User: How can a nanobody grip a mostly helical surface where greasy side chains lie among positively charged ones? The target is an Hpt domain-containing protein from Flammeovirga, possibly just one domain of it.

Target sequence: MDTLFFKTYSSIPLLKQNVWLKFKTFAREDQLKLLIETFGNDVHDLVDATRQGIAQNSKMKVKRSLHTLKGMAATVGASRLQFIAQKAESLDPQLIRKNHLIEEIEKCGNASVKEMNNS

Starting nanobody: QVQLQESGGGLVQPGGSLRLSCAASGSDDVMVLAGWYRQAPGKQREPVAISPLGFSPIYAEPVKGRFTISRDNAQNKVYLQMNSLKPEDTAVYYCWLRGANSDEDSWGQGTQVTVSS

Predicted structure:
Amino acid sequence: MDTLFFKTYSSIPLLKQNVWLKFKTFAREDQLKLLIETFGNDVHDLVDATRQGIAQNSKMKVKRSLHTLKGMAATVGASRLQFIAQKAESLDPQLIRKNHLIEEIEKCGNASVKEMNNS
Amino acid sequence: QVQLQESGGGLVQPGGSLRLSCAASGSDDVMVLAGWYRQAPGKQREPVAISPLGFSPIYAEPVKGRFTISRDNAQNKVYLQMNSLKPEDTAVYYCWLRGANSDEDSWGQGTQVTVSS
């Protein structure tokens, strides 16, 4: 991955506020906590599924788990995670591994959860 | 551009039921948020139910236990089953959707629900 990609990626907010605020203003506290917990657990599960797909060199499995991650990130307004998941979805599994994108996706997901809890 | 068409509104007695439907067309985008808002006369539009894709539905307190939102993603449809209707539920009900790749919400024209004896 080149310097331009990471400059763009780092400039994208962790949360798109016009999406995230829908949940903040509508949901009760217990519903919001459940949504954040579900998001965090699903990110970990999808990262693990992607790692398994890479280990199996399965384009289909990797694309499926990253496509799901991209959609889930879009749903809650996790725009930075959505961006890197979309990029990784376009790559062969071995390029994802070589560039350490799964580790970066996991870090981005954790940062998104932290931002949700602090917002 | 997504087009939304609502149906199922009408006049019903207190205690009755209605099922609202919303059909989406004009886009191949994944509908990651789907929901219903309502607006009673003289009031601001308020959320009723939100169905985030892959997450549990979220309901406004006055409708919890009485209303159920559901989706048919294969047909790009969203439903609102409204049971045990009360006069306070009288409002125009709006369907809305948000695509995975969209920065804007899409809204229907609204359908009138009137709960009266």

Reply: It has to cover nonpolar surface without stranding charged groups away from water or a partner. Here the target offers Phe23, Phe26 and a largely hydrophobic patch around Phe39, along with the charges of Lys16, Lys22 and Arg28. All structures and effects on binding discussed here are computed, not measured. Numbering runs sequentially along each chain, without an antibody scheme.

User: What happens on mutating the binder's phenylalanine 55 to serine, in the CDR2 loop?

Reply: Computed binding goes down sharply. Phe55 rests against the target's Leu35, Thr38, Phe39, Met72, Thr75 and Val76. Small, polar serine probably cannot cover this patch, though the variant has no reliable predicted placement from which to read new contacts.

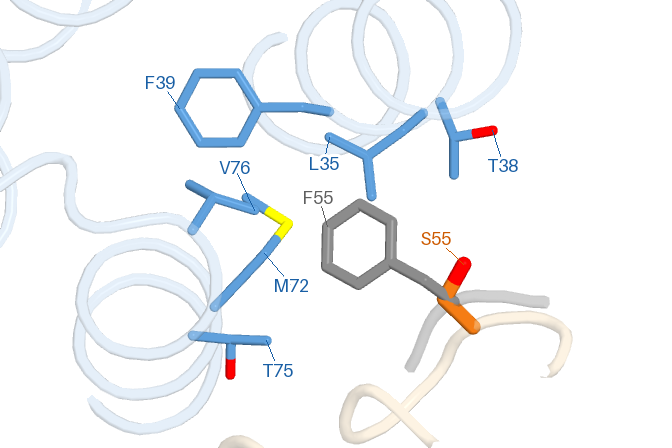
Phenylalanine 55 to serine, overlaid on the earlier design's pose, with the old side chain gray, the new one orange and target residues including Leu35, Phe39 and Met72 blue. These views use one predicted model apiece and draw its polar contacts as dashes; a bond that most other predictions lack is treated as absent in the text.

User: And phenylalanine 55 to leucine?

Reply: The calculation strongly disfavors it, so Phe55 stays. Again the variant cannot be placed with confidence. Since leucine is hydrophobic too, the patch seems to need more than grease, perhaps the reach and flat face of a ring.

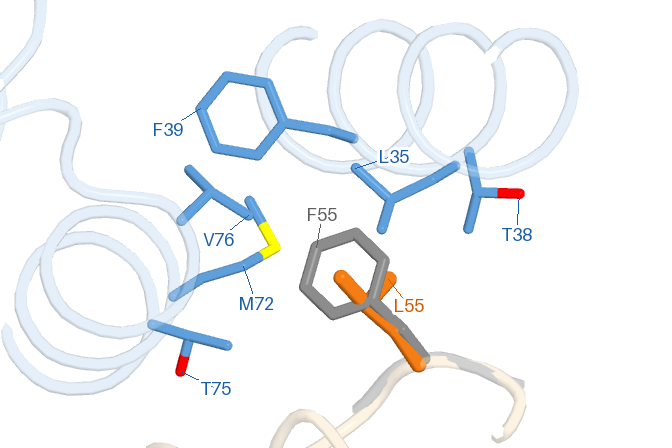
Phenylalanine 55 to leucine, near target Leu35, Phe39 and Met72.

User: What about leucine 33 to glutamate, in CDR1?

Reply: Computed binding goes up, and this becomes the best design so far. Leu33 touched the target's Phe23 and Thr75. Glu33 keeps the Phe23 contact and forms a salt bridge with target Lys22.

Elsewhere, binder Arg98 gains hydrogen bonds to the backbone of target Ala74 and Thr75, and is no longer near the like charge of Lys16. Binder Tyr59 gains a backbone hydrogen bond to target Arg28. The benefit may therefore be partly indirect.

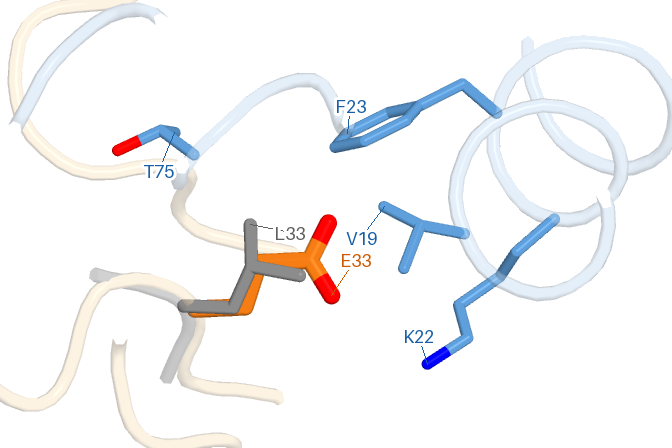
Leucine 33 to glutamate, with target Val19, Lys22, Phe23 and Thr75.

User: With Glu33 carried forward, how does phenylalanine 55 to tryptophan fare?

Reply: It is heavily disfavored by the calculation. Tryptophan reaches most of the same patch but loses Thr75, while binder Tyr59 loses its hydrogen bond to target Arg28 and binder Lys64 stops leaning on that residue. The larger ring may push the neighboring stretch of binder out of position.

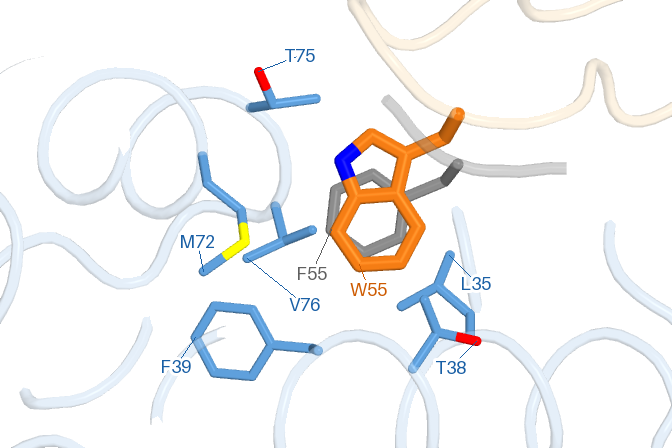
Phenylalanine 55 to tryptophan, beside target Phe39, Met72 and Thr75.

User: What does valine 32 to alanine do in CDR1?

Reply: It raises computed binding, so Ala32 joins Glu33 in the best design so far. Valine lay against the target's Ala74 and Thr75, whereas alanine meets only Thr75. Losing a contact does not explain a gain, but a smaller side chain might let the loop settle more comfortably.

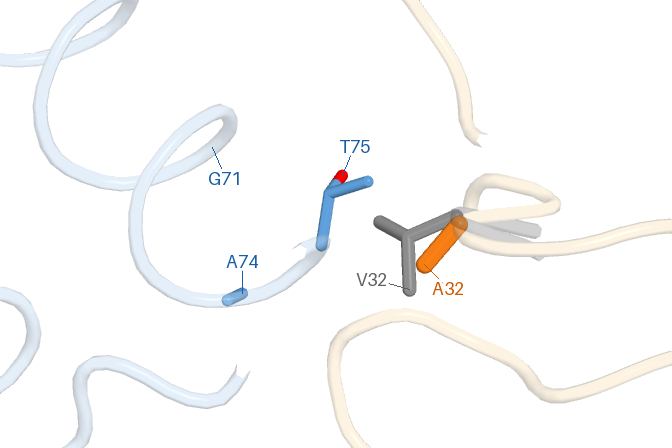
Valine 32 to alanine, with target Gly71, Ala74 and Thr75.

User: From there, alanine 32 to threonine?

Reply: Computed binding goes down. Both residues touch target Thr75, so the contacts offer no clear reason. Threonine branches near the backbone, as valine does, and that shape may suit this spot less well than a methyl group.

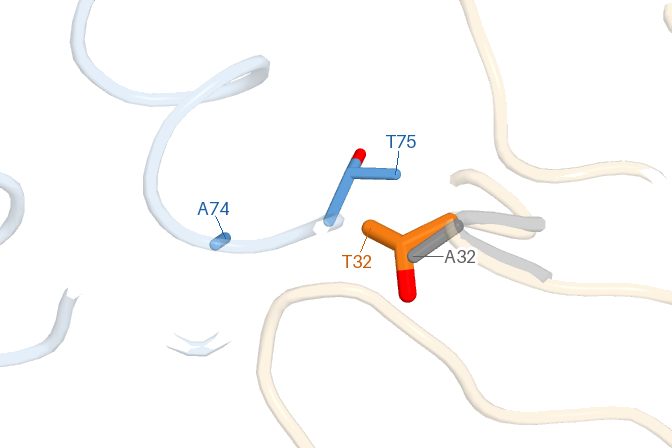
Alanine 32 to threonine, beside target Ala74 and Thr75.

User: In CDR3, what comes of arginine 98 to histidine?

Reply: A large drop in computed binding. Arg98 lies against target Val19 and hydrogen-bonds to the backbone of Ala74 and Thr75. Histidine, shorter and usually neutral, makes no lasting contact with the target, presumably because it cannot span the gap.

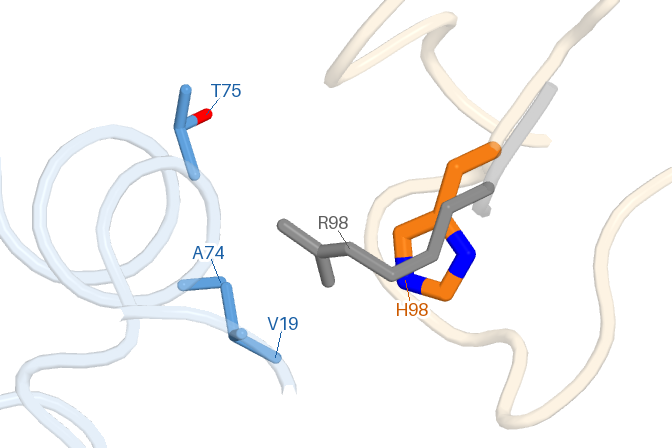
Arginine 98 to histidine, with target Val19, Ala74 and Thr75.

User: How about arginine 98 to asparagine?

Reply: This variant is also strongly disfavored by the calculation. Asparagine only grazes target Lys22 and keeps none of arginine's contacts. Its amide can donate hydrogen bonds, but probably sits on too short a stalk to reach the same backbone oxygens.

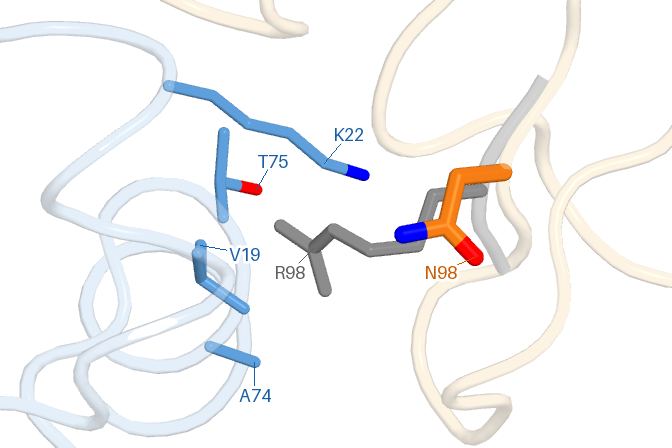
Arginine 98 to asparagine, with target Val19, Lys22, Ala74 and Thr75.

User: And reversing the charge, arginine 98 to glutamate?

Reply: Computed binding falls steeply. Glu98 forms a salt bridge with target Lys22, but gives up Val19 and the backbone hydrogen bonds, which a carboxylate cannot donate. The new charge pair apparently falls well short of replacing them.

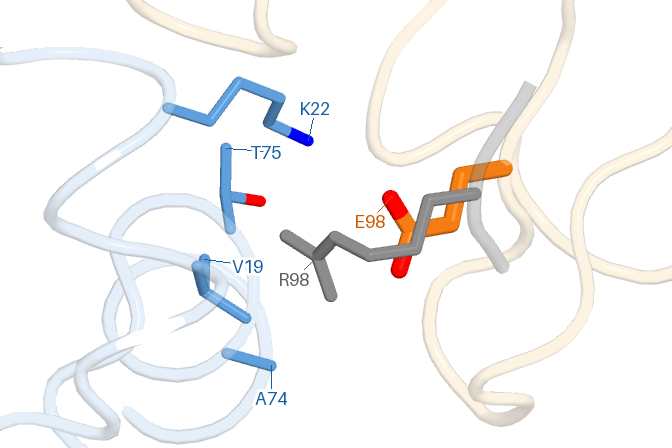
Arginine 98 to glutamate, near target Val19, Lys22, Ala74 and Thr75.

User: What about arginine 98 to leucine?

Reply: The calculation disfavors it by a wide margin. Leucine just brushes target Val19 and has no side-chain donor for Ala74 or Thr75. The bond from binder Tyr59 to target Arg28 also disappears. Imitating only arginine's hydrocarbon portion seems insufficient.

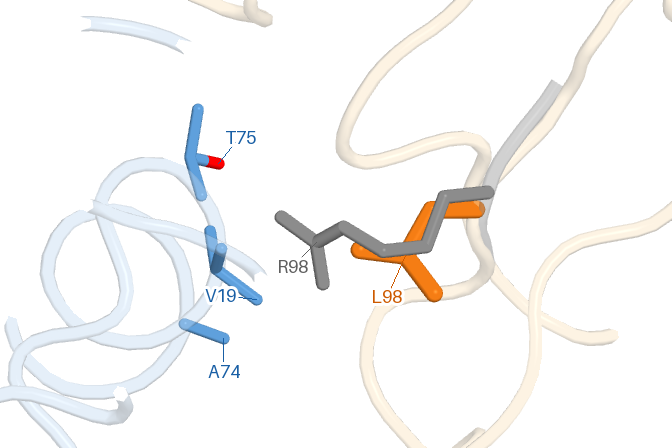
Arginine 98 to leucine, with target Val19, Ala74 and Thr75.

User: In CDR2, how does tyrosine 59 to valine compare?

Reply: Computed binding is essentially unchanged, and Tyr59 is kept. Either residue hydrogen-bonds to target Arg28 and Gln31 through its own backbone, which likely explains why the side chain can be exchanged.

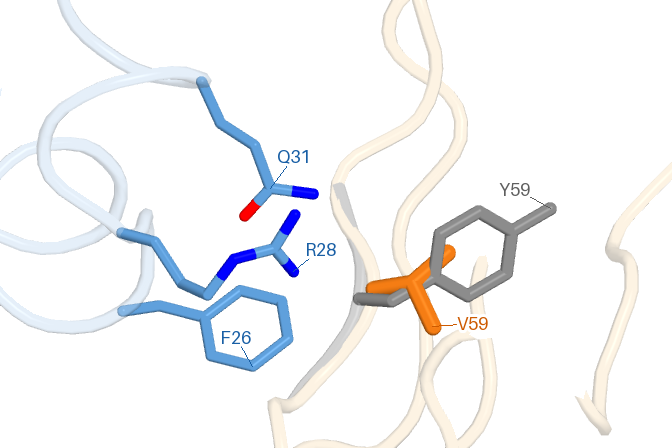
Tyrosine 59 to valine, with target Phe26, Arg28 and Gln31.

User: What does phenylalanine 55 to tryptophan do now that Ala32 is present?

Reply: Once more, computed binding goes far down. This time the ring loses both Met72 and Thr75 on the target, and the Tyr59 hydrogen bond and Lys64 packing with target Arg28 vanish again. Trimming position 32 does not appear to make room for it.

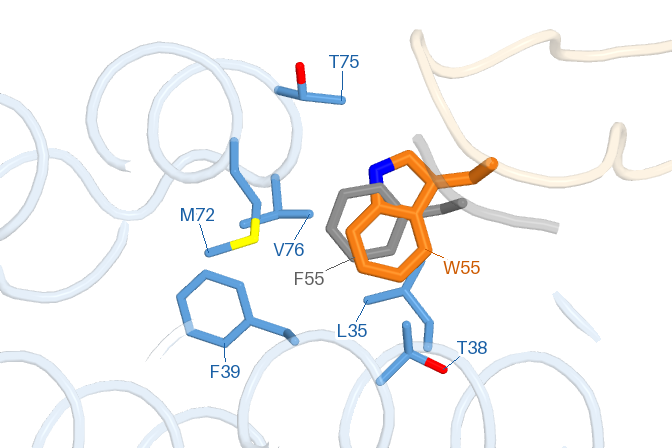
Phenylalanine 55 to tryptophan, with target Leu35, Phe39, Met72 and Thr75.

User: And arginine 98 to lysine?

Reply: Computed binding goes down, though less severely than with the other replacements here. Lysine finds no stable partner on the target, and binder Ala32 loses touch with target Thr75. Length and positive charge may help, but arginine's flat guanidinium group, with its spread of hydrogen-bond donors, seems to be what holds the target backbone.

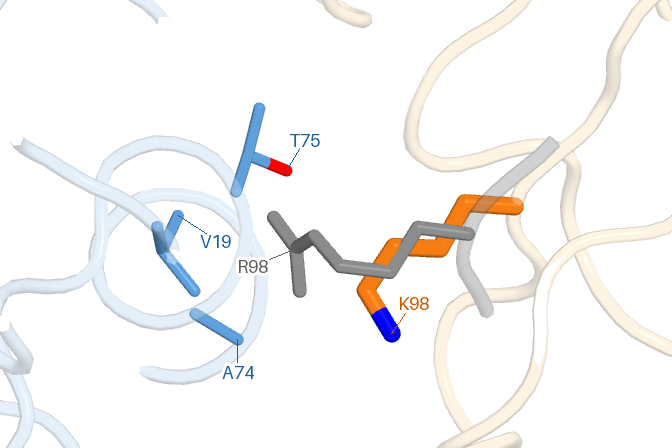
Arginine 98 to lysine, near target Val19, Ala74 and Thr75.

User: What is the effect of leucine 53 to tyrosine, in CDR2?

Reply: The mutation is disfavored by the calculation. Leucine and tyrosine both merely skim target Thr75, so the larger ring gains nothing evident. The contacts leave the decline unexplained.

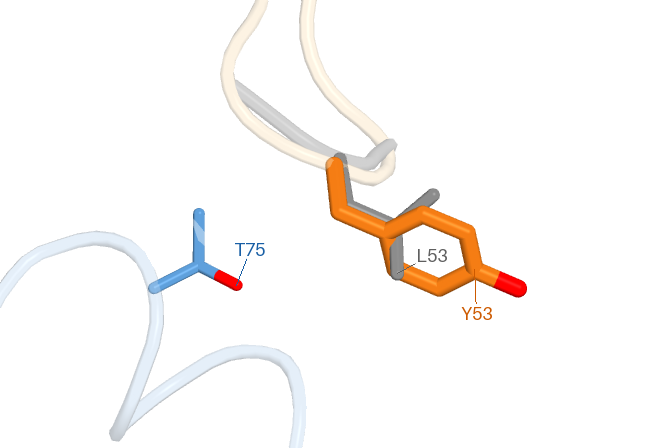
Leucine 53 to tyrosine, beside target Thr75.

User: How does alanine 32 to glycine turn out?

Reply: Computed binding drops a long way. Without the methyl group, the contact with target Thr75 becomes marginal, and glycine may also loosen the loop. Taken with valine and threonine, this suggests a narrow size preference centered on alanine.

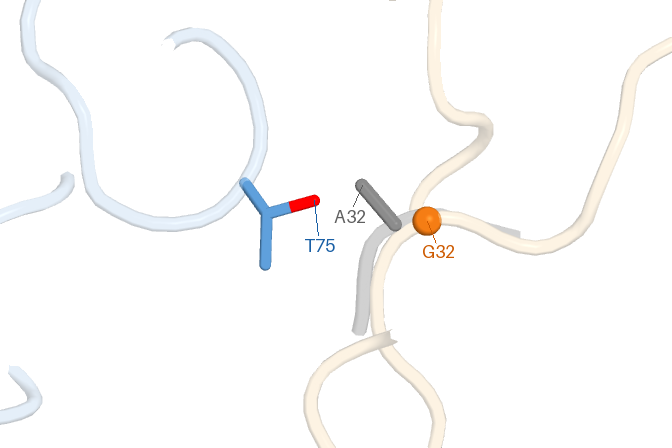
Alanine 32 to glycine, beside target Thr75.

User: What about phenylalanine 55 to tyrosine?

Reply: Computed binding stays about level, so Phe55 remains. Tyrosine preserves the ring's contacts across the patch and adds a hydrogen bond to the backbone of target Met72. That bond may only repay the cost of taking the hydroxyl out of water.

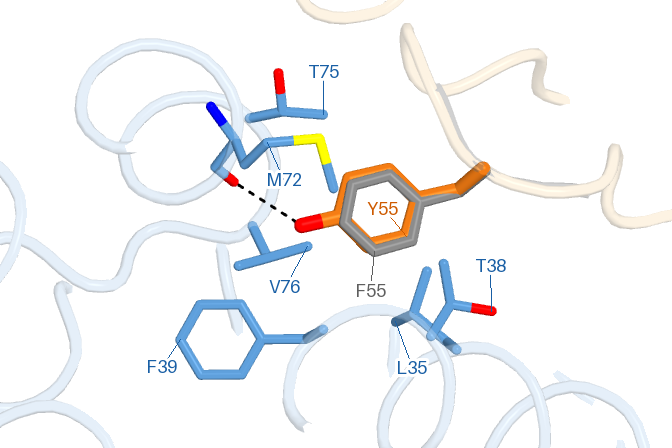
Phenylalanine 55 to tyrosine, with target Leu35, Phe39 and Met72.

User: And isoleucine 50 to tyrosine, also in CDR2?

Reply: The calculation strongly disfavors it. Ile50 touches only target Phe26, while tyrosine reaches Lys22 and Phe23 as well. Binder Tyr37 also gains contact with Phe26, and binder Asp103 a backbone hydrogen bond to target Asn18.

However, binder Glu33 and Ile58 both lose Phe23, and Tyr59 loses its bond to Arg28. The bulky ring seems to win its contacts by displacing more useful ones.

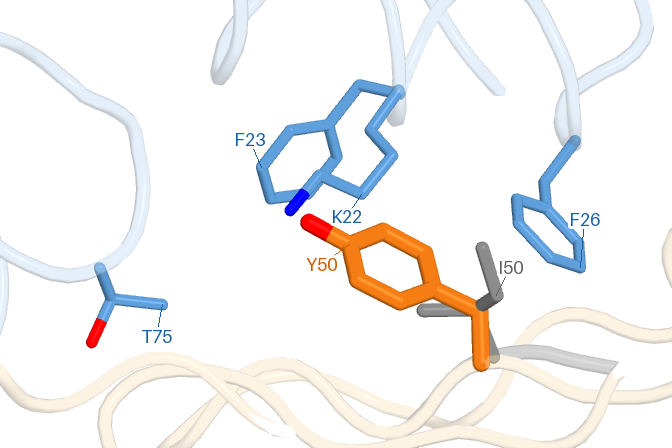
Isoleucine 50 to tyrosine, with target Lys22, Phe23, Phe26 and Thr75.

User: What happens with glutamate 33 to leucine, restoring the starting residue?

Reply: Computed binding goes down, so Glu33 stays. Leucine keeps target Phe23 and regains Thr75, but binder Arg98 loses its hydrogen bonds to Ala74 and Thr75. In the best design so far, Glu33 no longer shows the Lys22 salt bridge, yet it is still preferred. Its value may thus lie in helping to position Arg98.

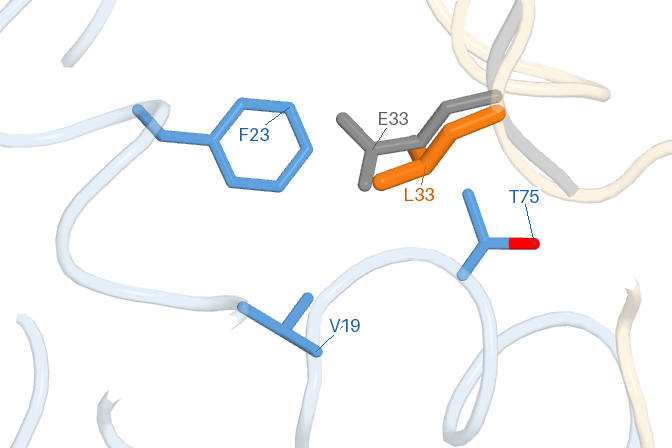
Glutamate 33 to leucine, with target Val19, Phe23 and Thr75.

User: Which design comes out best overall?

Reply: The one combining leucine 33 to glutamate with valine 32 to alanine. Its computed binding is far above that of the start, and its interface is predicted with confidence.

Final sequence: QVQLQESGGGLVQPGGSLRLSCAASGSDDVMAEAGWYRQAPGKQREPVAISPLGFSPIYAEPVKGRFTISRDNAQNKVYLQMNSLKPEDTAVYYCWLRGANSDEDSWGQGTQVTVSS

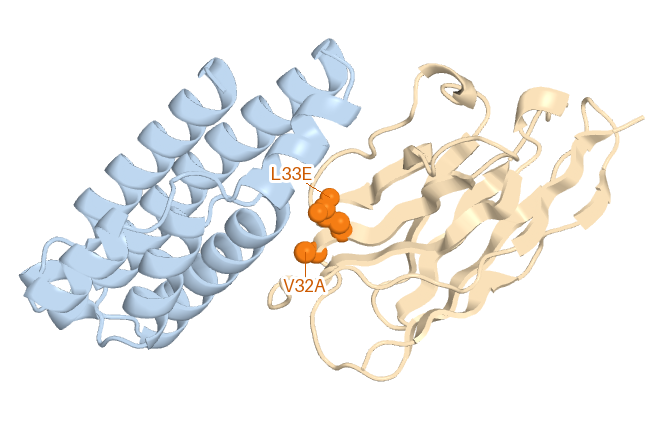
The whole final complex, with the target pale blue, the binder pale orange and the changed side chains, Ala32 and Glu33, as orange spheres.

User: So what does this target want from a binder?

Reply: The predictions favor a single aromatic ring at binder position 55, phenylalanine or tyrosine, on the hydrophobic patch around target Phe39 and Met72. They favor arginine at 98, reaching the backbone of target Ala74 and Thr75, with glutamate at 33 apparently supporting it. At 32 they prefer alanine against Thr75, and at 50 isoleucine over tyrosine against Phe26. Position 59 works through its backbone and tolerates valine.

Around these, binder Pro47, Pro52, Ile58 and Ala60 cover the target's Phe23 and Phe26, while binder Glu61, Asp103 and Asp105 pair with target Arg28, Lys16 and Lys22, respectively. No variant tests those residues, so their individual worth is uncertain.

The predictions argue against serine, leucine or tryptophan at 55, any of the tested replacements for Arg98, glycine or a branched residue at 32, leucine at 33, and tyrosine at 50 or 53. They give little reason to add a salt bridge or extra packing where it costs the existing backbone hydrogen bonds.